# Editing a minibinder against an EthD domain-containing protein

The target was an EthD domain-containing protein from Mycobacteriales.

Target sequence: MPDNIVRAILIAHVQPKDNLEDEFNRWYDDIHIPQVVDRIAGVVSGKRYRYAEEQLVDASGAPPTRYLTMYEIETHDLADTVDRLGAALTDGTLDMSESLDTENQPPILHFYGSVSS

Starting binder sequence: SPLERFERGAARIHRSFIRLYRTPGISEDLRSAVLWLMIMVMRQVSKVLKAAEEAGGGDSEEFKRAAREVLASGREIVASLRRAVEEELAQ

Predicted complex (target, then binder):
């Protein structure tokens, strides 16, 4: 029988608070991604990106945030993984940083399931 | 008990956030603000509950002060978000 693995990604648009960008990047790299991958069943990796200066056309609108994290998800139950992430964000499972902007440009989180099997 | 009252107050705040989050027609920016303010408040609730457990209960003046502060803050944030949701929907 083929394995019933669902493949998905979580796209997190995230912004540092003003003047805390270095702290934000250190926390994100050294603490946040390792904790998410280690502690949230189904999340297998996370990779970070910065909005590039190079774009196809002159961008008239700014991106919602300067940073993006793509988390790869492999799970038998995507709804369960989503629920586990939600709980982890509120119950102390993840060490959050004061450098993360949750007020002016709060994180935007979107899950995408694989289109192909 | 003071602990049980705190738990009930926190549950009411949590339900209020969920109701606001699920409001049809609000912008993605406002929906994200509701979510992350809920996460912030509920993390504060979790810290107060953990401290009470480690201290062997919820009878200390330190607990009661922290509990009142968290509930007051949570209620104020919910009220502010409710006004923002109402204002956005009126446009």
């Amino acid at each position: 029988m083929p394995d019933n693995i669902v493949r998905a990604i979580l796209i997190a648009h995230v912004q540092p608070k003003d003047n805390l960008e270095d702290e934000f990047n250190r926390w994100y790299d050294d603490i946040h991604i390792p904790q998410v991958v280690d502690r949230i069943a189904g999340v297998v990796s996370g990779k970070r990106y910065r909005y590039a200066e190079e774009q196809l056309v002159d961008a008239s609108g700014a991106p919602p945030t300067r940073y993006l994290t793509m988390y790869e998800i492999e799970t038998h139950d995507l709804a369960d993984t989503v629920d586990r992430l939600g709980a982890a964000l509120t119950d102390g499972t993840l060490d959050m940083s004061e450098s993360l902007d949750t007020e002016n440009q709060p994180p935007i989180l979107h899950f995408y399931g694989s289109v192909s099997s | 008990s003071p602990l049980e009252r705190f738990e009930r107050g926190a549950a009411r705040i949590h339900r209020s956030f969920i109701r606001l989050y699920r409001t049809p027609g609000i912008s993605e920016d406002l929906r994200s603000a509701v979510l992350w303010l809920m996460i912030m408040v509920m993390r504060q609730v979790s810290k107060v509950l953990k401290a009470a457990e480690e201290a062997g209960g919820g009878d200390s003046e330190e607990f009661k002060r922290a509990a009142r502060e968290v509930l007051a803050s949570g209620r104020e944030i919910v009220a502010s978000l409710r006004r923002a949701v109402e204002e956005e929907l009126a446009q």

None of these binders was made or tested; all structures and binding effects are computed predictions.

## Round 1: E28→Q + M42→V

This pair of edits in the binder's second helix was predicted to destabilize the complex. One removed a negative charge, and the other replaced a flexible side chain with a short, branched one. Neither design could be placed reliably on the target, so contacts offered no explanation. The starting sequence remained the template, the best design so far and the basis for the next edit.

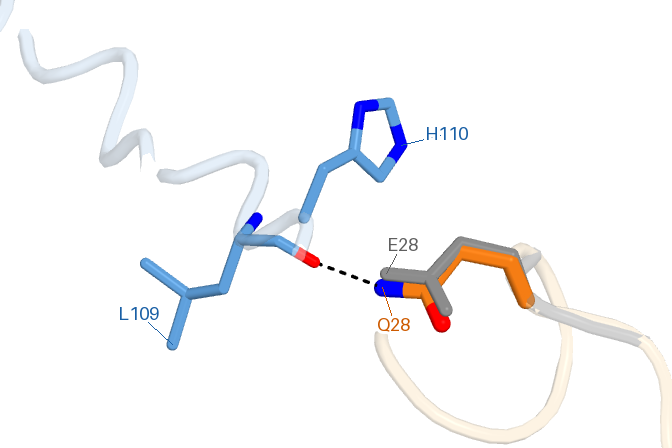
E28→Q near target L109 and H110, with the old binder overlaid on the new pose, the old side chain gray, the new one orange and target residues blue. These views use one predicted model apiece and draw its polar contacts as dashes; only those that persist from model to model count as bonds in the text.

## Round 2: W36→V + R43→D

Destabilization was also predicted for W36→V + R43→D, and the template was kept. These edits removed a large aromatic ring and reversed a charge on the same helix. With the binding geometry uncertain, neither could be singled out as the cause.

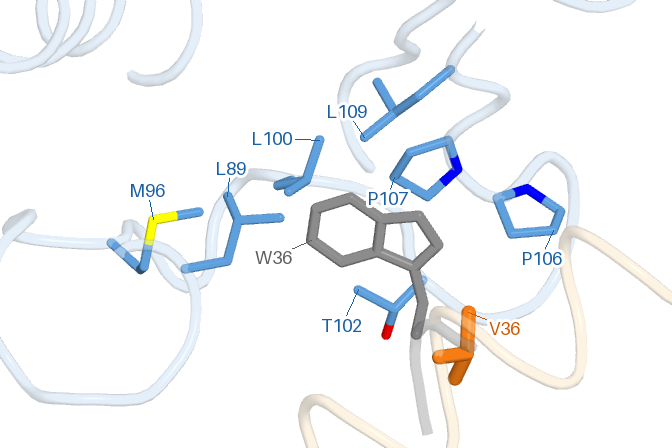
W36→V among target residues including L89, T102, P107 and L109.

## Round 3: S32→R + S46→Y

Together, these edits left the predicted stability about the same, and the pair was not carried forward. Both replaced a small serine with a much larger side chain, but the models gave no trustworthy picture of what either touched.

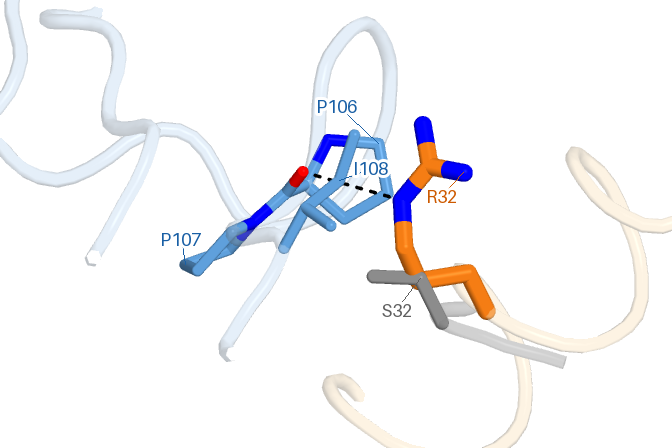
S32→R beside target P106, P107 and I108.

## Round 4: S32→R

On its own, S32→R was predicted to stabilize the complex, and the variant became the template. The binder now had a well-defined placement, with R32 lying against target P106 and I108. Arginine's long hydrocarbon stem can cover nonpolar surface that serine cannot reach, which may explain the gain. Comparison with round 3 suggested that S46→Y had cancelled this benefit.

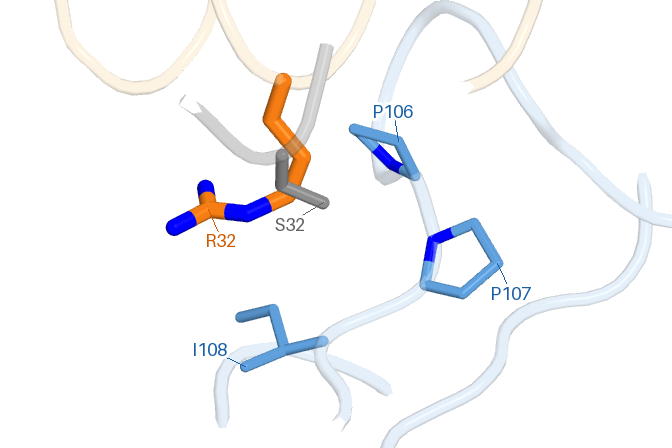
The single edit S32→R with target P106, P107 and I108.

## Round 5: L37→N

L37→N made little difference to predicted stability and was not adopted. The binder's leucine had only grazed target T102 and E103, whereas asparagine formed a hydrogen bond to the T102 backbone. A polar group gives up bonds to water when it pairs with a protein, so the exchange may have been roughly even.

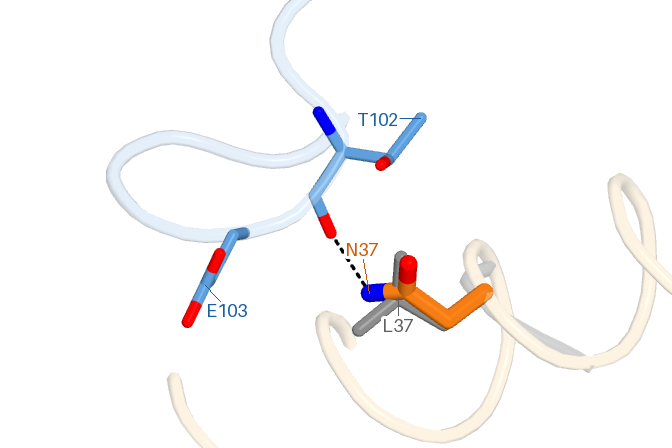
L37→N next to target T102 and E103.

## Round 6: A33→R + R43→N

These edits were predicted to stabilize the complex greatly, and both entered the template. Binder A33 had brushed target T102, E103 and P106, while the longer R33 rested against the acidic E103.

At binder position 43, arginine had contacted target T90, D95 and M96, with a salt bridge to D95 and a hydrogen bond to the L94 backbone. Asparagine gave up D95 and M96, kept the T90 and L94 interactions, and added a hydrogen bond to the L89 backbone. A short amide may suit this stretch of backbone better, although neither edit was assessed alone.

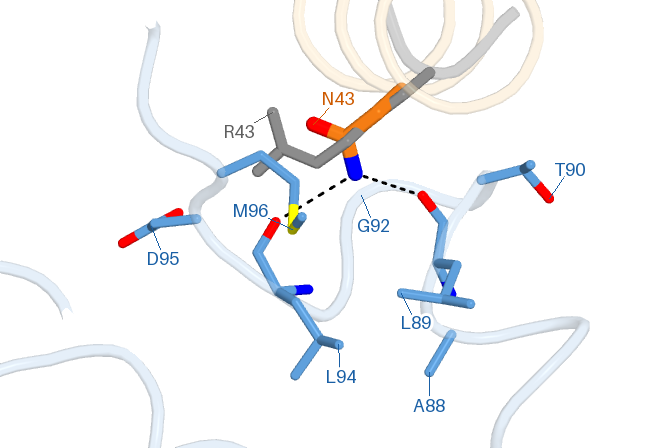
R43→N with target residues including L89, T90, L94 and D95.

## Round 7: W36→Y

W36→Y was predicted to destabilize the complex severely, so tryptophan stayed. It had nestled among target L89, T102, P106, P107 and L109 and formed a hydrogen bond to the P107 backbone. Tyrosine lost that bond along with the L89 and P106 contacts.

Elsewhere, binder I39 traded target T90 for M96, binder R33 left target E103, and binder S46 lost its hydrogen bond to the target's T90 backbone. An aromatic ring alone apparently could not replace the shape and NH donor of tryptophan's indole.

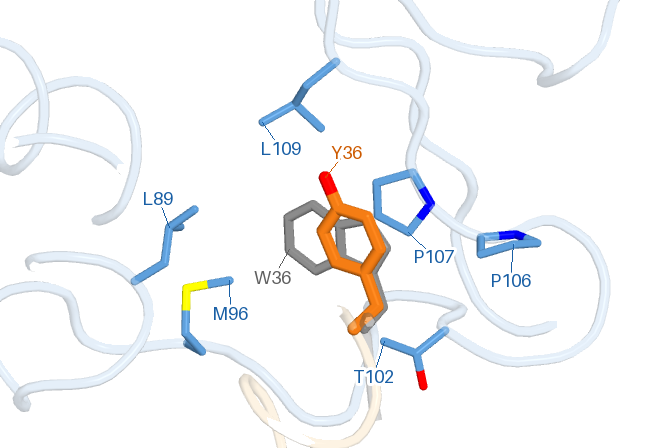
W36→Y surrounded by target L89, M96, T102, P106, P107 and L109.

## Round 8: M40→N + S46→K

A large destabilization was predicted for this pair, which was discarded. Binder M40 had leaned on target M96 and T102, but the shorter, polar asparagine only skimmed T102. Lysine at position 46 kept serine's contact with target D91 without its hydrogen bond to the T90 backbone. Binder R33 also lost touch with target E103, and binder N43 lost its bond to target L94. Either edit could have been responsible.

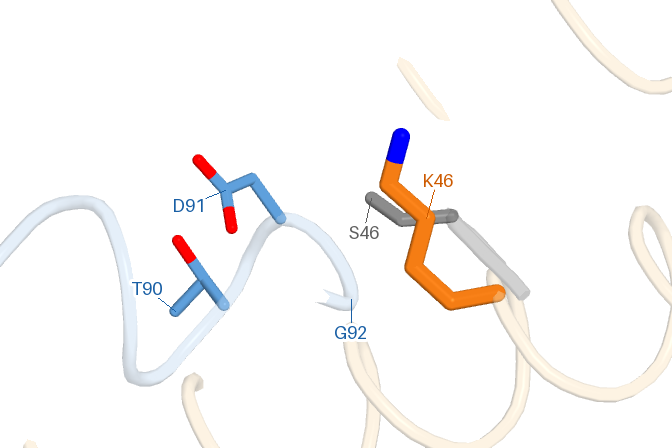
S46→K beside target T90, D91 and G92.

## Round 9: R32→F + S46→F

Introducing both phenylalanines was predicted to destabilize the complex sharply, and the template stood. Its R32 both contacted target P106 and I108 and donated hydrogen bonds to the backbone of P106 and P107. F32, which has no side-chain donor, made no lasting contact.

Binder F46 touched target D91 and G92 but could not bond to T90. Binder M38 gained a contact with target T90, while binder R33, W36 and L37 each lost some packing. The missing backbone bonds were a plausible part of the cost.

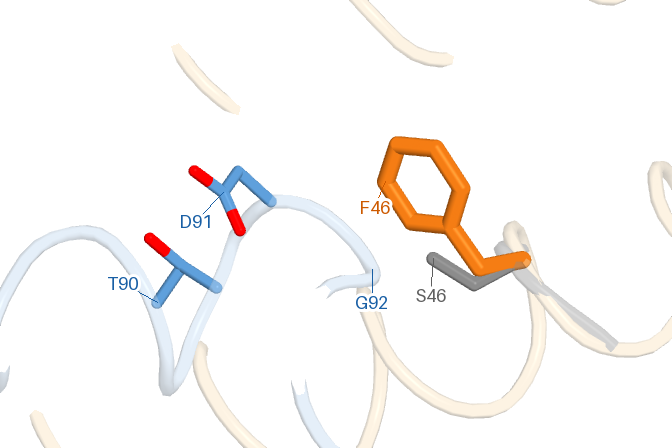
S46→F near target T90, D91 and G92, with the old binder superimposed on the new pose.

## Round 10: W36→A

W36→A was predicted to be strongly destabilizing and was rejected. Of tryptophan's partners on the target, alanine retained only T102, and the binder shifted position. New interactions appeared, including a hydrogen bond from binder E28 to target H110 and a salt bridge from binder K47 to target E98, while binder R33, L37 and I39 lost contacts. The new pairings evidently did not make up for the missing ring.

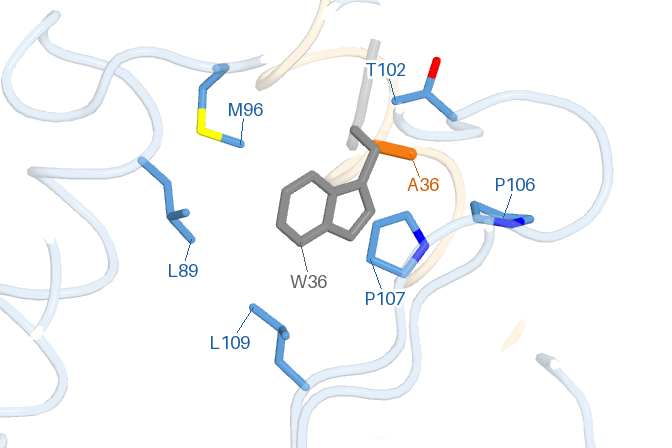
W36→A amid target L89, M96, T102, P106, P107 and L109.

## Round 11: M42→H + S46→Q

The complex was predicted to be much less stable with M42→H + S46→Q, so neither was kept. Histidine preserved methionine's contact with target T90 and added a hydrogen bond to its backbone. Glutamine stayed against target D91 but lost serine's bond to T90. In effect, a backbone bond moved from one binder position to another, a modest change that did not explain so large a penalty.

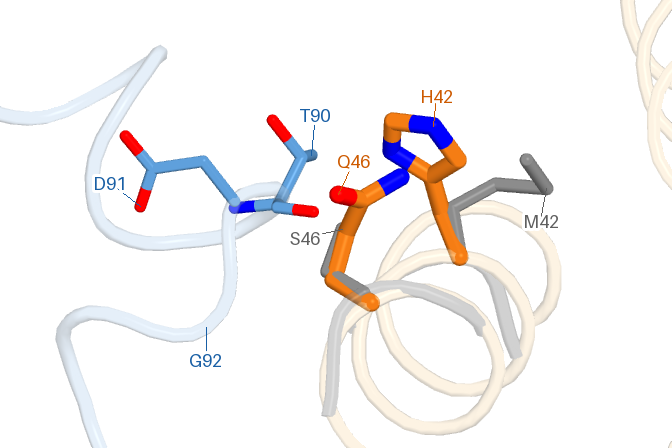
S46→Q and M42→H alongside target T90, D91 and G92.

## Round 12: D29→F + W36→H

This combination was predicted to destabilize the complex heavily, leaving the template as it was. Binder D29 had no consistent partner, whereas phenylalanine reached target N104 and P106. Histidine at position 36 preserved the hydrogen bond to target P107 but lost the L89 and P106 contacts. This suggested that the bond needs tryptophan's broad surface as well, though a cost from F29 could not be excluded.

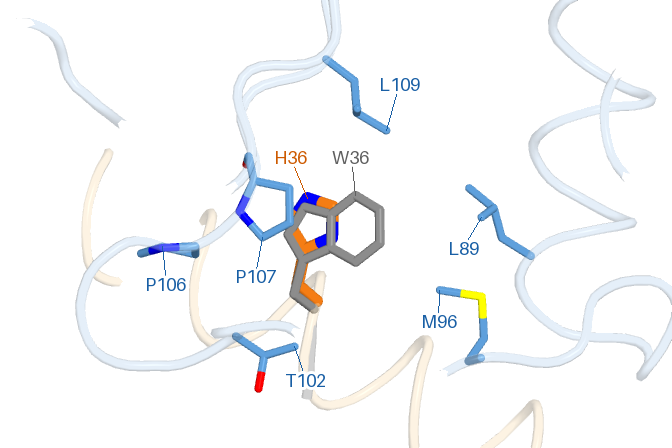
W36→H with target L89, M96, T102, P106, P107 and L109.

## Round 13: R32→M + W36→K

Severe destabilization was predicted for R32→M + W36→K, and the pair was dropped. The variant had no dependable placement, so its contacts could not be read. The edits removed both arginine's hydrogen-bonding tip and tryptophan's ring, probably undoing the binder's hold on the target segment from P106 to L109.

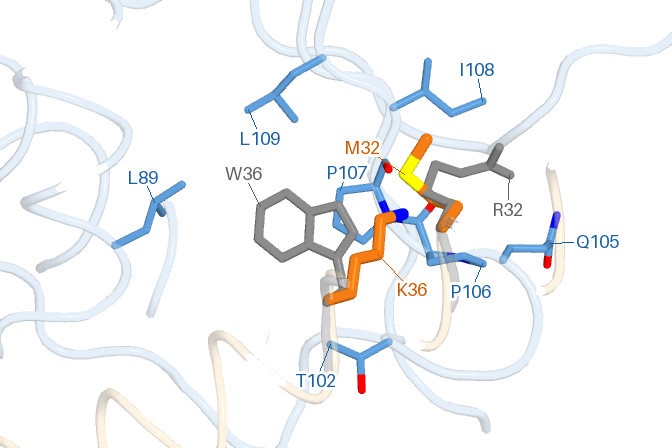
W36→K and R32→M near target L89, T102 and Q105 through L109, with the variant overlaid on the earlier design's pose.

## Round 14: L37→N

Applied to the current template, L37→N was predicted to stabilize the complex and was carried forward. Leucine had rested against target T102 and E103. Asparagine formed hydrogen bonds to both, including one to the T102 backbone, and binder R33 gained a salt bridge to target E103.

The same edit had been neutral in round 5, before A33→R + R43→N. Position 33 lies one helical turn from 37, so R33 and N37 may have cooperated around the target's glutamate. An edit's value can depend on the sequence that receives it.

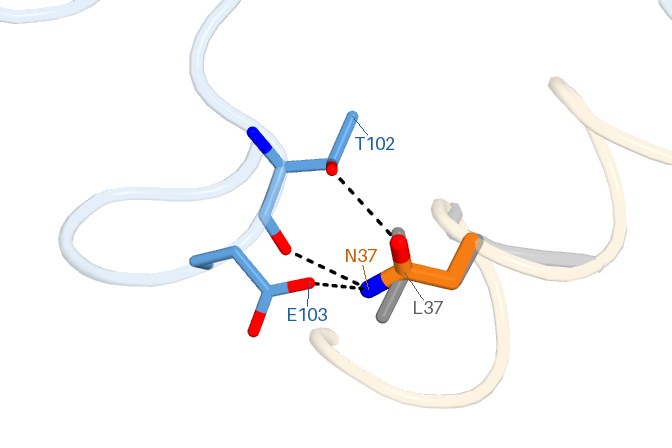
L37→N facing target T102 and E103.

## Round 15: S46→N

Predicted stability was essentially unchanged by S46→N, and the template retained serine. Asparagine reproduced both the hydrogen bond to the target's T90 backbone and the contact with D91. An added backbone-to-backbone bond between binder N43 and target T90 brought no clear benefit. The position seemed to tolerate another compact polar side chain.

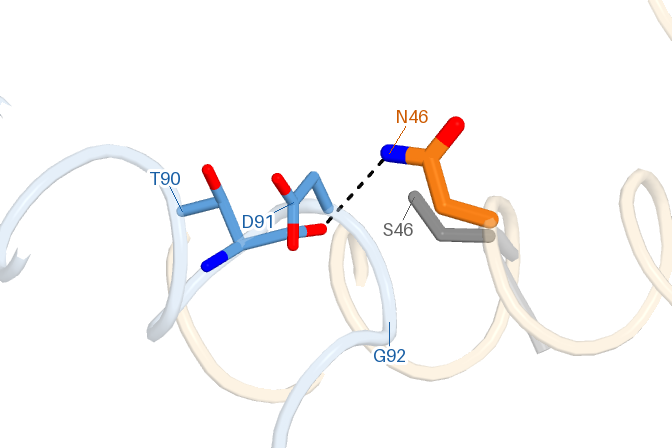
S46→N next to target T90, D91 and G92.

## Round 16: W36→I

W36→I was predicted to destabilize the complex greatly and was set aside. Isoleucine still touched target T102 and P107, but lost L89, P106, L109 and the backbone hydrogen bond. A new contact between binder N43 and target L89 did not compensate. Being hydrophobic was apparently not enough without the reach of the indole.

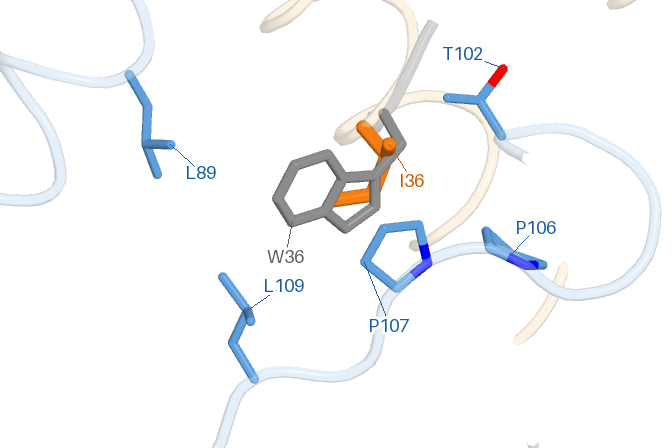
W36→I among target L89, T102, P106, P107 and L109.

## Round 17: S46→H

The prediction for S46→H was a destabilized complex, so serine stayed again. Histidine kept the bond to the target's T90 backbone and the D91 contact, and also pressed against T90. These contacts did not account for the decline. One possibility was that the ring fitted less comfortably beside the loop than serine or asparagine did.

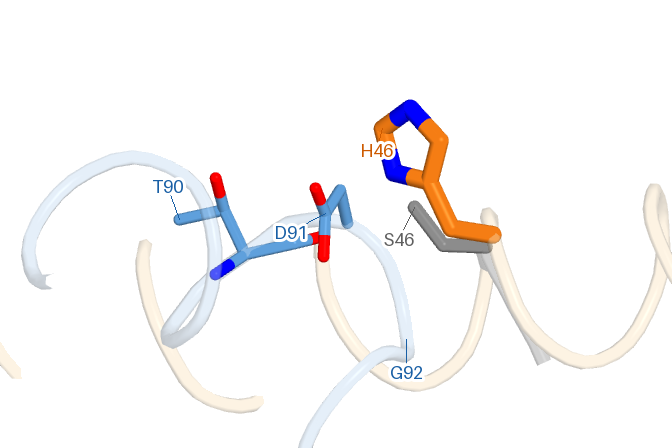
S46→H beside target T90, D91 and G92.

## Round 18: D29→L + N37→A

D29→L + N37→A was predicted to stabilize the complex, and both edits joined the template. Aspartate had only just reached target P106, whereas leucine settled against its nonpolar ring. Alanine gave up asparagine's hydrogen bonds to target T102 and E103 and had no persistent partner. Binder N43 gained a contact with target L89.

Better packing on the proline may have outweighed the lost bonds. Leucine and alanine also favor helices more than the residues they replaced, but the contribution of each edit was not separated.

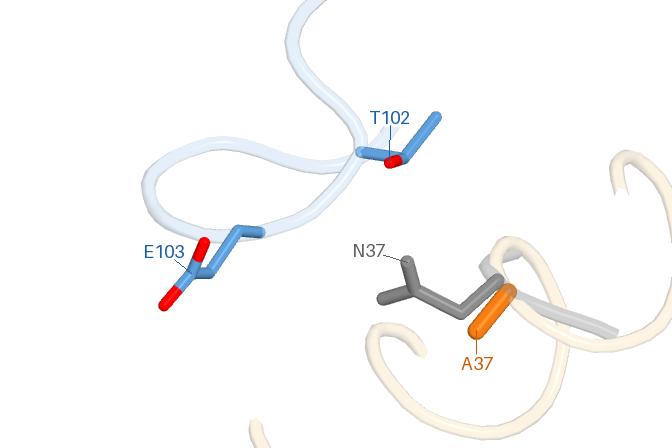
N37→A near target T102 and E103.

## The best-ranked design

The round 18 variant ranked highest, carrying D29→L + S32→R + A33→R + L37→A + R43→N relative to the start. It was predicted to form a far more stable complex than the starting binder, and its interface was modelled with confidence.

Final binder sequence: SPLERFERGAARIHRSFIRLYRTPGISELLRRRVLWAMIMVMNQVSKVLKAAEEAGGGDSEEFKRAAREVLASGREIVASLRRAVEEELAQ

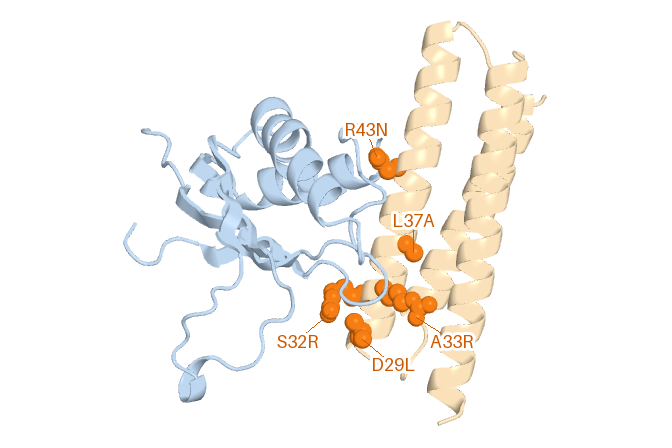
The whole final complex, with the target pale blue, the binder pale orange and side chains that differ from the start as orange spheres.

## What this target wants from a binder

The predictions favored a single binder helix that combined nonpolar packing with hydrogen bonds to the target's backbone, largely in loops. The clearest requirement was binder W36, whose indole spanned target L89, T102, P106, P107 and L109 and bonded to P107. Tyrosine, alanine and isoleucine were each strongly disfavored there. A turn away, arginine was favored at position 32, where it offered a long stem to target P106 and I108 and donors to the nearby backbone.

Around target L89 to L94, the predictions favored compact polar residues: asparagine at binder position 43, introduced together with R33, and serine or asparagine at 46. In the final model, binder I39, M40 and M42 supplied nonpolar contacts. Binder K47 and K50 bonded to the target backbone at G92 and D91, respectively, and K47 also formed a salt bridge with target D95. None of these supporting positions was edited alone.

The best design also set binder L29 against target P106 and paired binder R33 with target E103, and it needed no direct contact from position 37. The predictions argued against replacing W36 or putting a bulky side chain at 46. On the weaker evidence of paired edits, they also discouraged nonpolar replacements for R32 and polar replacements for M40 or M42.